A binder for this site on a NUMOD4 domain-containing protein from Bacteroidales faces a mixed chemical problem. Nonpolar side chains lie beside an amide-rich loop, with basic residues around the edges, so the binder has to bury grease without stranding polar groups. All structures and binding outcomes here are computed predictions, not assay measurements.

Target sequence: MEVWKDIPGFENYQISNYGNVKSLNYGRTGKTKLLKPTISGKGYLQVRLSKSGKPNALLVHRLVAMAFIQNLNNRKQINHKDENKFNNNANNLEWCDNQYNNTYNGKHNKIAKAVIQRSKAGNEIARYKSIREAERKTGIKNITITRCCKGVYKTAGGYVWEYNLTAREV

Starting minibinder: QSKFEKALDAFRELIDNIEFPDDEDRAYLRSTYDSLKEDGKDAALQAMFQASRLRDKYSKLGNSEEYTALSEQMQKLDDAQ

Here is the predicted structure of the unmutated complex.
Amino acid sequence: MEVWKDIPGFENYQISNYGNVKSLNYGRTGKTKLLKPTISGKGYLQVRLSKSGKPNALLVHRLVAMAFIQNLNNRKQINHKDENKFNNNANNLEWCDNQYNNTYNGKHNKIAKAVIQRSKAGNEIARYKSIREAERKTGIKNITITRCCKGVYKTAGGYVWEYNLTAREV
Amino acid sequence: QSKFEKALDAFRELIDNIEFPDDEDRAYLRSTYDSLKEDGKDAALQAMFQASRLRDKYSKLGNSEEYTALSEQMQKLDDAQ
Repeated sequence: MEVWKDIPGFENYQISNYGNVKSLNYGRTGKTKLLKPTISGKGYLQVRLSKSGKPNALLVHRLVAMAFIQNLNNRKQINHKDENKFNNNANNLEWCDNQYNNTYNGKHNKIAKAVIQRSKAGNEIARYKSIREAERKTGIKNITITRCCKGVYKTAGGYVWEYNLTAREV
Repeated sequence: QSKFEKALDAFRELIDNIEFPDDEDRAYLRSTYDSLKEDGKDAALQAMFQASRLRDKYSKLGNSEEYTALSEQMQKLDDAQ
């Protein structure tokens, strides 16, 4: 069940336990709108929230953890349990320290992008937690899947590919 | 003494004077105070979420003024950044 909480200090914005962010006064119109996140340089989802007329970029997973997960031990970082940085459902997040979140050999392995495979007719065929998984399971090269997700190619391997930027299905 | 430091002192005073039915809530707020003192303004948003949680948790007890004061004090900490 999706639960919404106000984001303190950011009037008219809310964060959900599914990792969705909404404005209750979008464009100062009084209308509610789900915000579409962007991808940070390190592969995390971020939103831009207005505070006192100034934009503020905030990481979605941090908002979810602060709102829904107690941090009794004052840990500084947040781990994605399934290693999918787009899955910001509260049940996929945990507070952790640098040792837990950074492996000796794996700093760059934390940049994983979930994708959806669709037929040309638009029917969903499969979801993959990363483009690498999609390549392993389909044999379609990750570079062509990536170009399809970015809109450079219409199809890859006869399929339409898009990033799965939301955690709507937990 | 800065605005932030004054707000932090007032926050500690509120923590010490509020009657918490659950001892864990006071302990968590003291841990939050320590985080604010050590990391400064970077911990303020997390502290504001905690104040909001406690206000909501205790609002049904029929006296939320102390927890509203806590939320207002957290807003002062955020404003002082």

Initially, binder helix 3 lays L45, Q46, M48 and F49 over a patch formed by target I7, P8, I15, M66, A67 and W95. Helix 2 follows the target loop from Q70 to N74, while binder D39 and D78 form salt bridges with target K76 and K51. Each step modifies the baseline, meaning the best design so far.

The first step is Y28E/R53N. Y28, in helix 2, lies against target Q70, N71 and L72 and hydrogen bonds to the N71 backbone, while R53, in helix 3, only grazes Q70. Predicted binding rises, and this becomes the baseline. E28 keeps the backbone bond and adds one to Q70, N53 bonds to target K5 and the A67 backbone, and binder S31 now bonds to the target N74 backbone. Shorter polar side chains seem to suit these partners, though the credit cannot be divided.

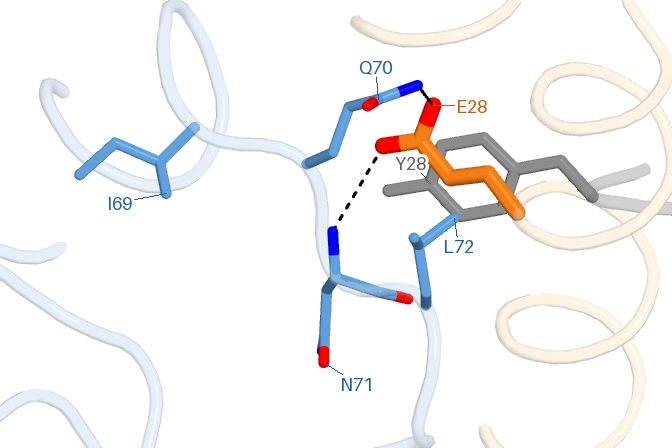
Y28E beside target I69, Q70, N71 and L72, with the old side chain gray, the new one orange and target residues blue. The close-ups each come from a single predicted structure, whose polar contacts are dashed; some don't hold up in repeat predictions, and the text doesn't count them.

Next is E24K/Q46L, where E24 in helix 2 rests on target L72 and Q46 on target M66. Modelled binding appears unaffected, so the baseline stands. K24 only brushes Q70 and L72, while L46 reaches both M66 and W95. Leucine suits those nonpolar neighbors, but any gain may be offset at position 24.

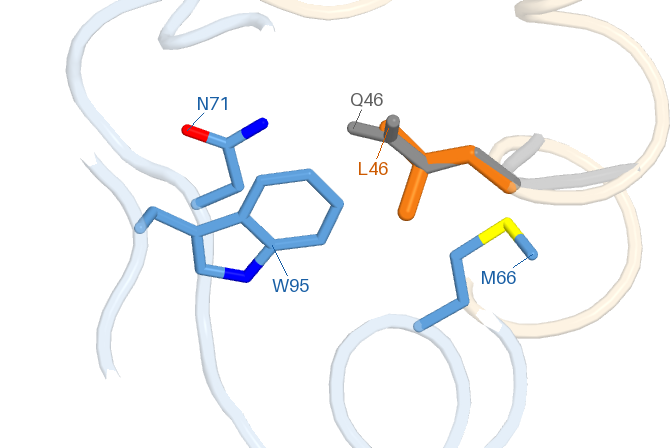
Q46L near target M66, N71 and W95.

D34N/Q46H/N53V alters a helix 2 residue that skims target N74, the contact with target M66, and the bonds to target K5 and A67. Predicted engagement wanes sharply, and the variant is dropped. It cannot be placed reliably on the target. Valine cannot make the side-chain hydrogen bonds of N53, a plausible cause, but no replacement is isolated.

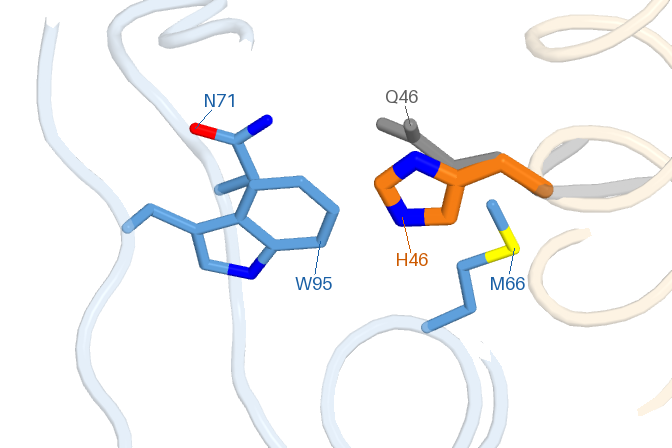
Q46H with target M66, N71 and W95.

In F20V/E24N/D78F, loop residue F20 has no lasting target contact, E24 rests on target L72, and D78 in helix 4 is only just within reach of target K51. Per the model, the trio probably enhances recognition, and it is carried forward. V20 stays off the interface, N24 keeps L72, F78 leans on K51, and binder D25 gains a hydrogen bond to target Q70. A ring against the lysine's hydrocarbon stem may help, as may removing acids around D25.

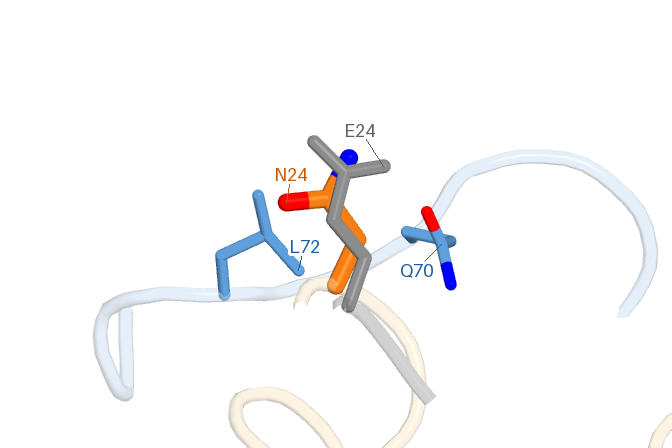
E24N alongside target Q70 and L72.

Q46H/M48V changes the helix 3 residues covering target M66 and P8. Relative to the baseline, it is predicted to make an equivalent binder and is not kept. H46 spreads across M66, N71 and W95, and V48 still meets P8, though binder F49 loses target L63. Histidine is tolerable here, which shifts suspicion for the earlier loss toward N53V or D34N.

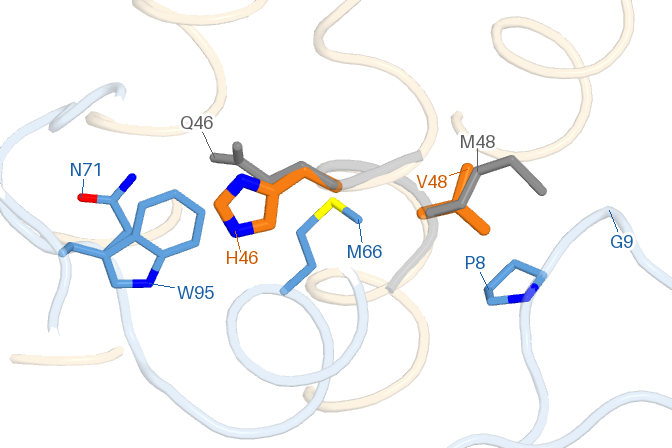
Q46H/M48V among target P8, G9, M66, N71 and W95.

S35G removes a helix 2 hydroxyl that hydrogen bonds to target N74. Computed binding rises, giving a new baseline. G35 hardly meets N74 or K76, but binder D42 gains a salt bridge with target R62, Q46 bonds to target N71, and Q75 settles against target G9. Binder E38 loses its bond to N74, and F78 leaves K51. Glycine usually costs helix stability, so the benefit may come from letting the whole binder reseat.

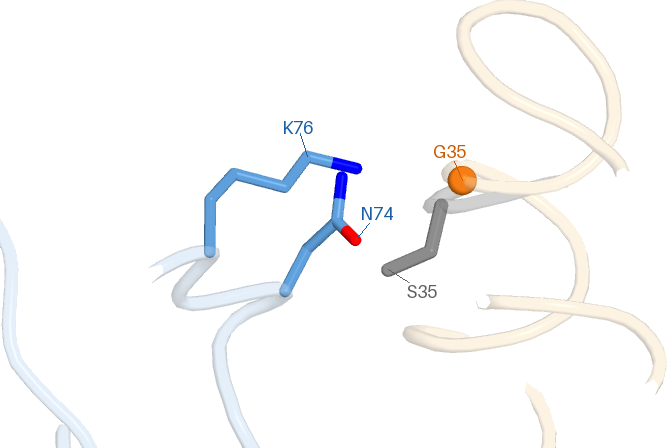
S35G near target N74 and K76, with the old binder superimposed on the new pose.

E28D/Q46E shortens the acid that bonds to the target N71 backbone and puts a charge on the residue touching target M66, W95 and N71. With this pair, predicted binding appears greatly diminished, and it is discarded. D28 turns to target R147 and Y153, and binder N24, D25 and S31 all lose contacts with the Q70 to L72 stretch. E46 keeps M66 and N71 but loses W95. Aspartate may be too short to hold the loop, and a charge beside methionine may be costly to desolvate.

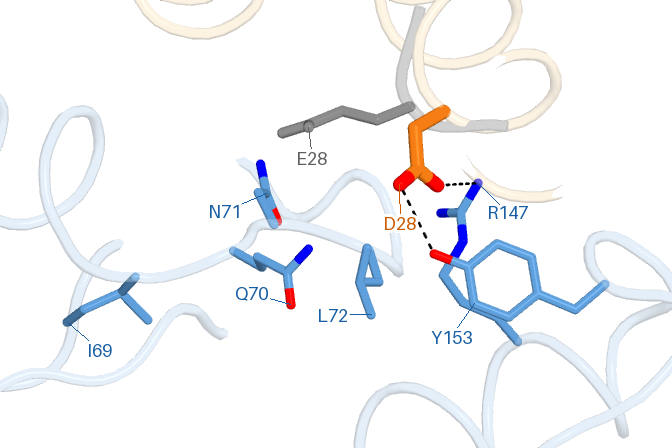
E28D with target I69, Q70, N71, L72, R147 and Y153.

Q50V changes a helix 3 residue with no regular target partner. Modelled engagement persists unchanged, as does the baseline. V50 also stays clear of the target. The binder's D42, Q46 and Q75 contacts gained with S35G disappear while those of E38 and F78 return, suggesting that these peripheral interactions can be traded.

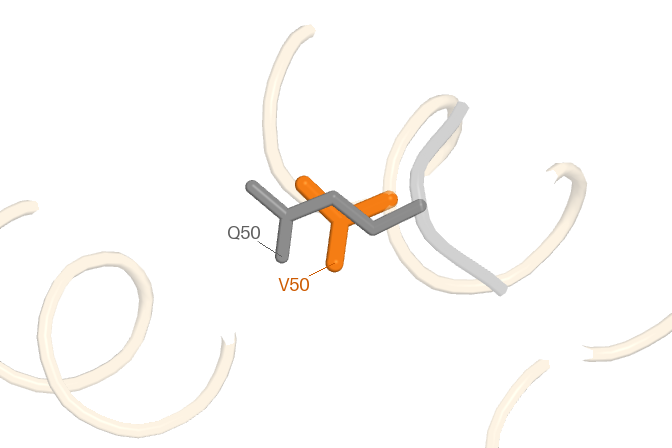
Q50V, with no target residue close enough to draw.

F49E/N53S replaces the ring nestled among target I7, P8, I15, L63, M66 and A67, along with the amide bonded to target K5 and A67. Per the model, this probably impairs recognition severely, and the pair is rejected. No dependable bound arrangement emerges. Burying a carboxylate among nonpolar groups is the likely problem, although serine may also fall short of the asparagine's partners.

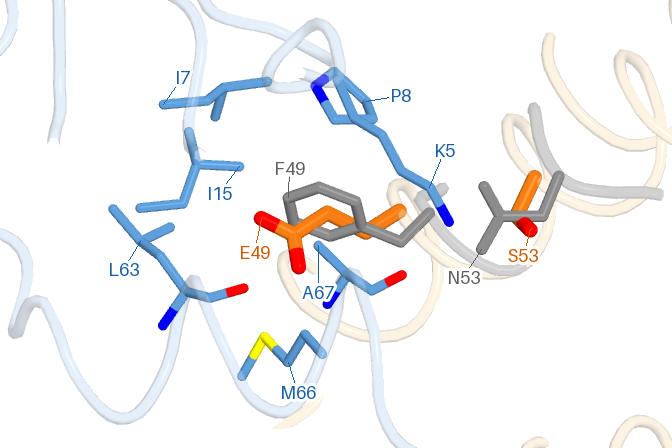
F49E/N53S overlaid on the earlier design's pose, with target K5, I7, P8, I15, L63, M66 and A67.

Q46I/F49L/D79W changes the same ring, the glutamine touching target M66, W95 and N71, and a helix 4 acid paired with target K51. The result is predicted to be a far poorer binder than the baseline and is set aside. Its position on the target is again uncertain. Leucine may underfill the space F49 occupies, but the lost salt bridge or the branched isoleucine could also be responsible.

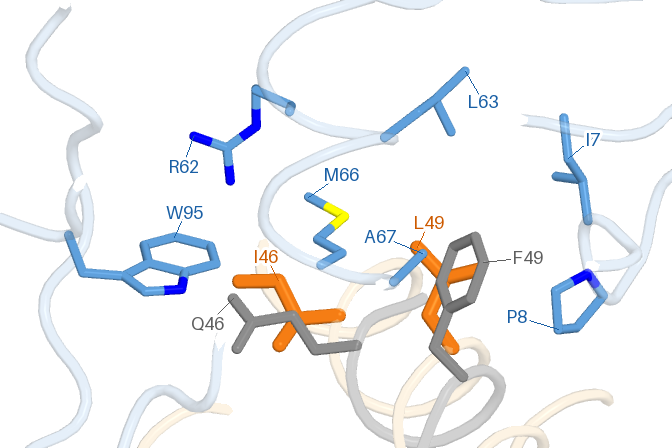
F49L and Q46I with target I7, P8, R62, L63, M66, A67 and W95.

Q46F/T68N revisits that glutamine and alters a helix 4 residue away from the interface. Predicted binding drops, so the baseline holds. F46 touches target M66, N71 and W95 but cannot hydrogen bond to N71, and N68 finds no partner. The binder's salt bridges to target R62 and K51 vanish. The ring may be too bulky, or asparagine may weaken helix 4.

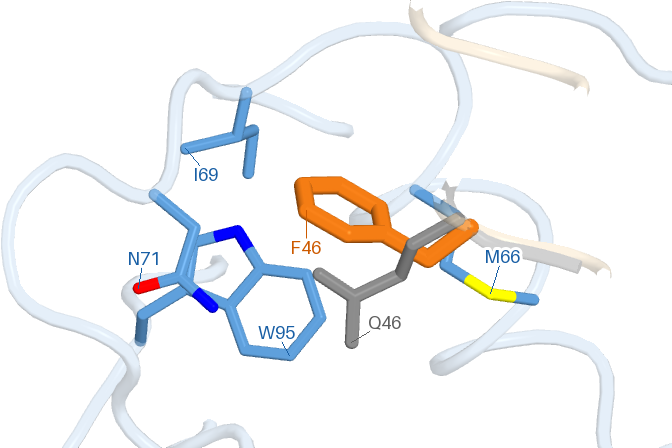
Q46F against target M66, I69, N71 and W95.

D23W replaces a helix 2 residue lying against target K120 and T155, outside the main site. Computed binding appears unaffected, and the replacement is not adopted. W23 makes no lasting contact, so the original one probably contributes little.

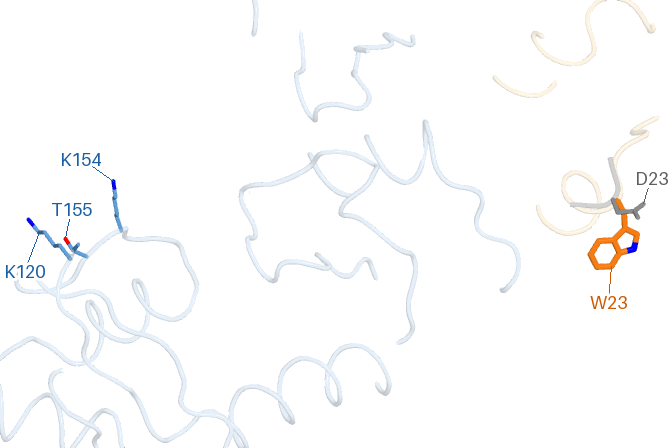
D23W with target K120, K154 and T155.

E38W replaces a helix 2 acid at the fringe of target N74. Predicted engagement wanes, and E38 stays. The tryptophan finds no partner, while binder Q46 loses its bond to target N71 and Q75 leaves G9. Those losses were tolerated with Q50V, so a better guess is that this polar edge, near target K76, prefers an acid to an exposed ring.

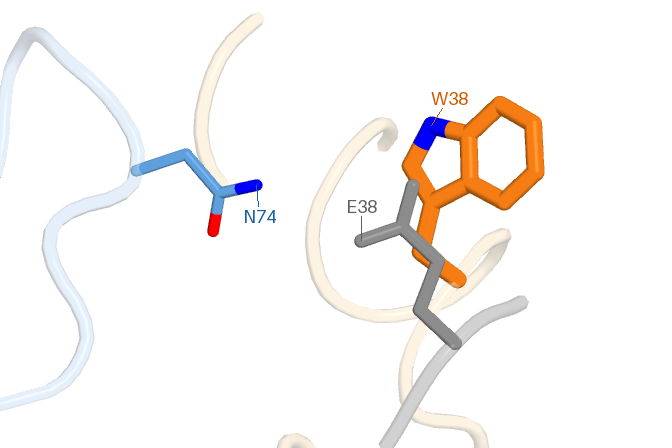
E38W near target N74.

A27Q/S31A acts on helix 2, where A27 touches target K154, and S31 rests on target L72 and bonds to the N74 backbone. Per the model, the pair probably enhances recognition, and it joins the baseline. Q27 lies along L72 and hydrogen bonds to its backbone and to N73, while A31 fits against N73 and N74. The long amide seems to take over polar bonding to the loop as alanine supplies a compact, helix-friendly surface, though neither is tested alone.

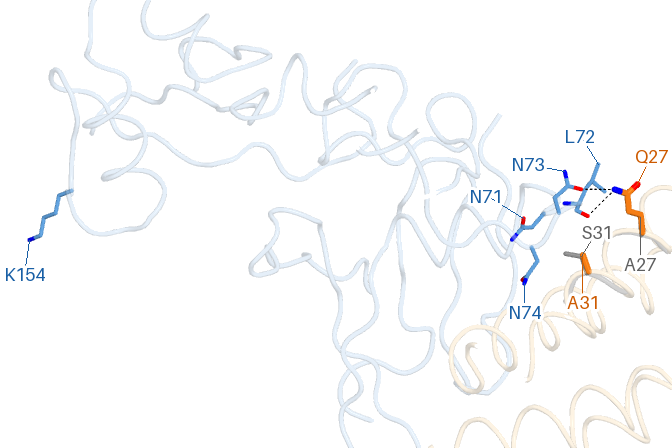
S31A and A27Q with target N71, L72, N73, N74 and K154.

D39N/D42E changes a loop residue now only skimming target K76 and the helix 3 acid that pairs with target R62 and touches M66. The variant is predicted to be a poorer binder and is not retained. N39 stays marginal, E42 loses both partners, and binder D79 loses its salt bridge to target K51. Glutamate may fit less well despite its matching charge, or neutralizing D39 may weaken attraction to this basic edge.

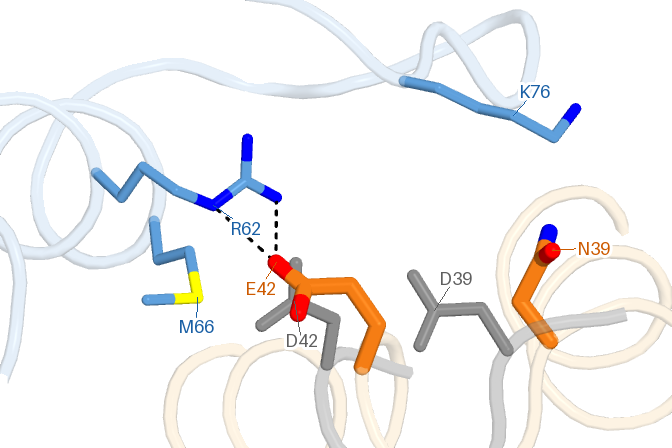
D42E and D39N near target R62, M66 and K76.

D34E/K60G changes residues in helices 2 and 3, neither in regular contact with the target. Modelled binding stays level, and the baseline is unchanged. E34 just grazes target N74 and G60 touches nothing, consistent with both lying outside the working interface.

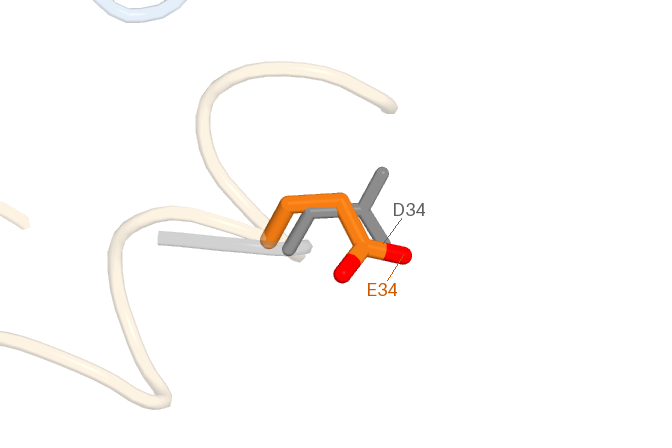
D34E, with no target residue near enough to show.

K41S replaces another helix 3 residue without a lasting target contact. In its presence, predicted binding appears greatly diminished, so K41 remains. S41 has no partner either. Binder E28 and E38 gain bonds to target Q70 and N74, and Q75 leaves G9, none of which explains the loss. An effect on the binder's own fold is possible.

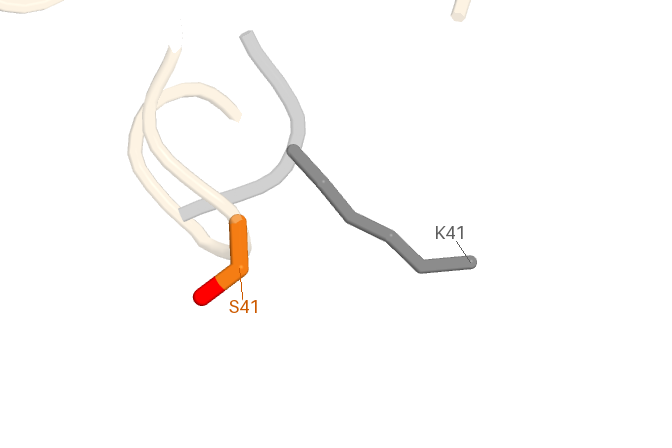
K41S, with no target residue in drawing range.

D25Y/S52D replaces the helix 2 acid bonded to target Q70 and a helix 3 serine at the edge of target P8. Computed engagement wanes steeply, and the pair is discarded. Y25 only brushes Q70, D52 remains marginal to P8, and the binder's D42 salt bridge and Q46 hydrogen bond are lost. Giving up the D25 bond or placing a charge beside the nonpolar patch could each contribute.

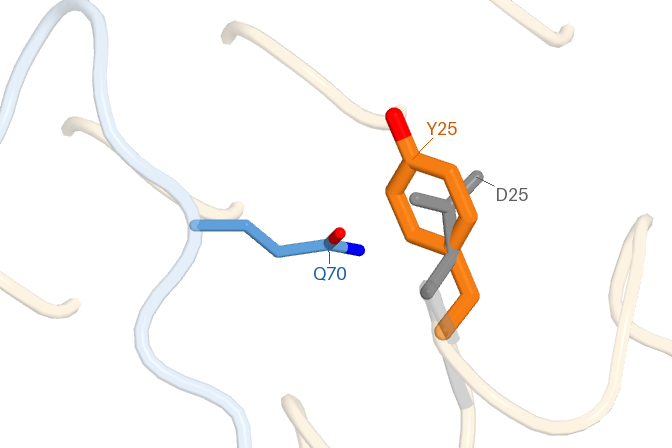
D25Y next to target Q70.

The best design carries F20V/E24N/A27Q/Y28E/S31A/S35G/R53N/D78F. It is predicted to bind far better than the start, and its interface is modelled with confidence.

Final minibinder: QSKFEKALDAFRELIDNIEVPDDNDRQELRATYDGLKEDGKDAALQAMFQASNLRDKYSKLGNSEEYTALSEQMQKLFDAQ

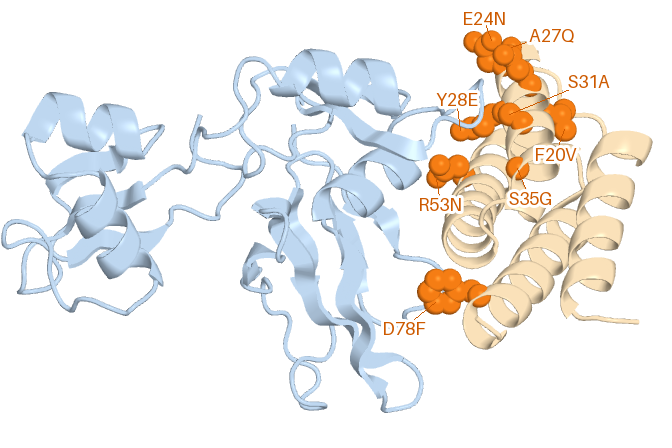
The whole final complex, with the target pale blue, the binder pale orange and side chains that differ from the start as orange spheres.

The predictions favor a nonpolar center on binder helix 3, with F49 among target I7, P8, I15, L63, M66 and A67, flanked by L45 on M66 and M48 on P8. Beside it, N53 offers a short amide to target K5 and the A67 backbone. Every variant altering F49 or N53 fares far worse, though always alongside other replacements. Position 46 accepts glutamine, leucine or histidine, while variants with glutamate, isoleucine or phenylalanine there lose ground.

Along the target's Q70 to N74 loop, the predictions favor hydrogen-bonding side chains of suitable reach at binder D25, Q27 and E28, followed by small residues at 31 and 35. At the rim, binder E38, D42 and D79 meet target K76, R62 and K51, and F78 ends up against target F10. They argue against charge in the nonpolar patch, large rings at binder 25 or 38, shortening E28, and assuming that a residue off the interface, such as K41, is free to change.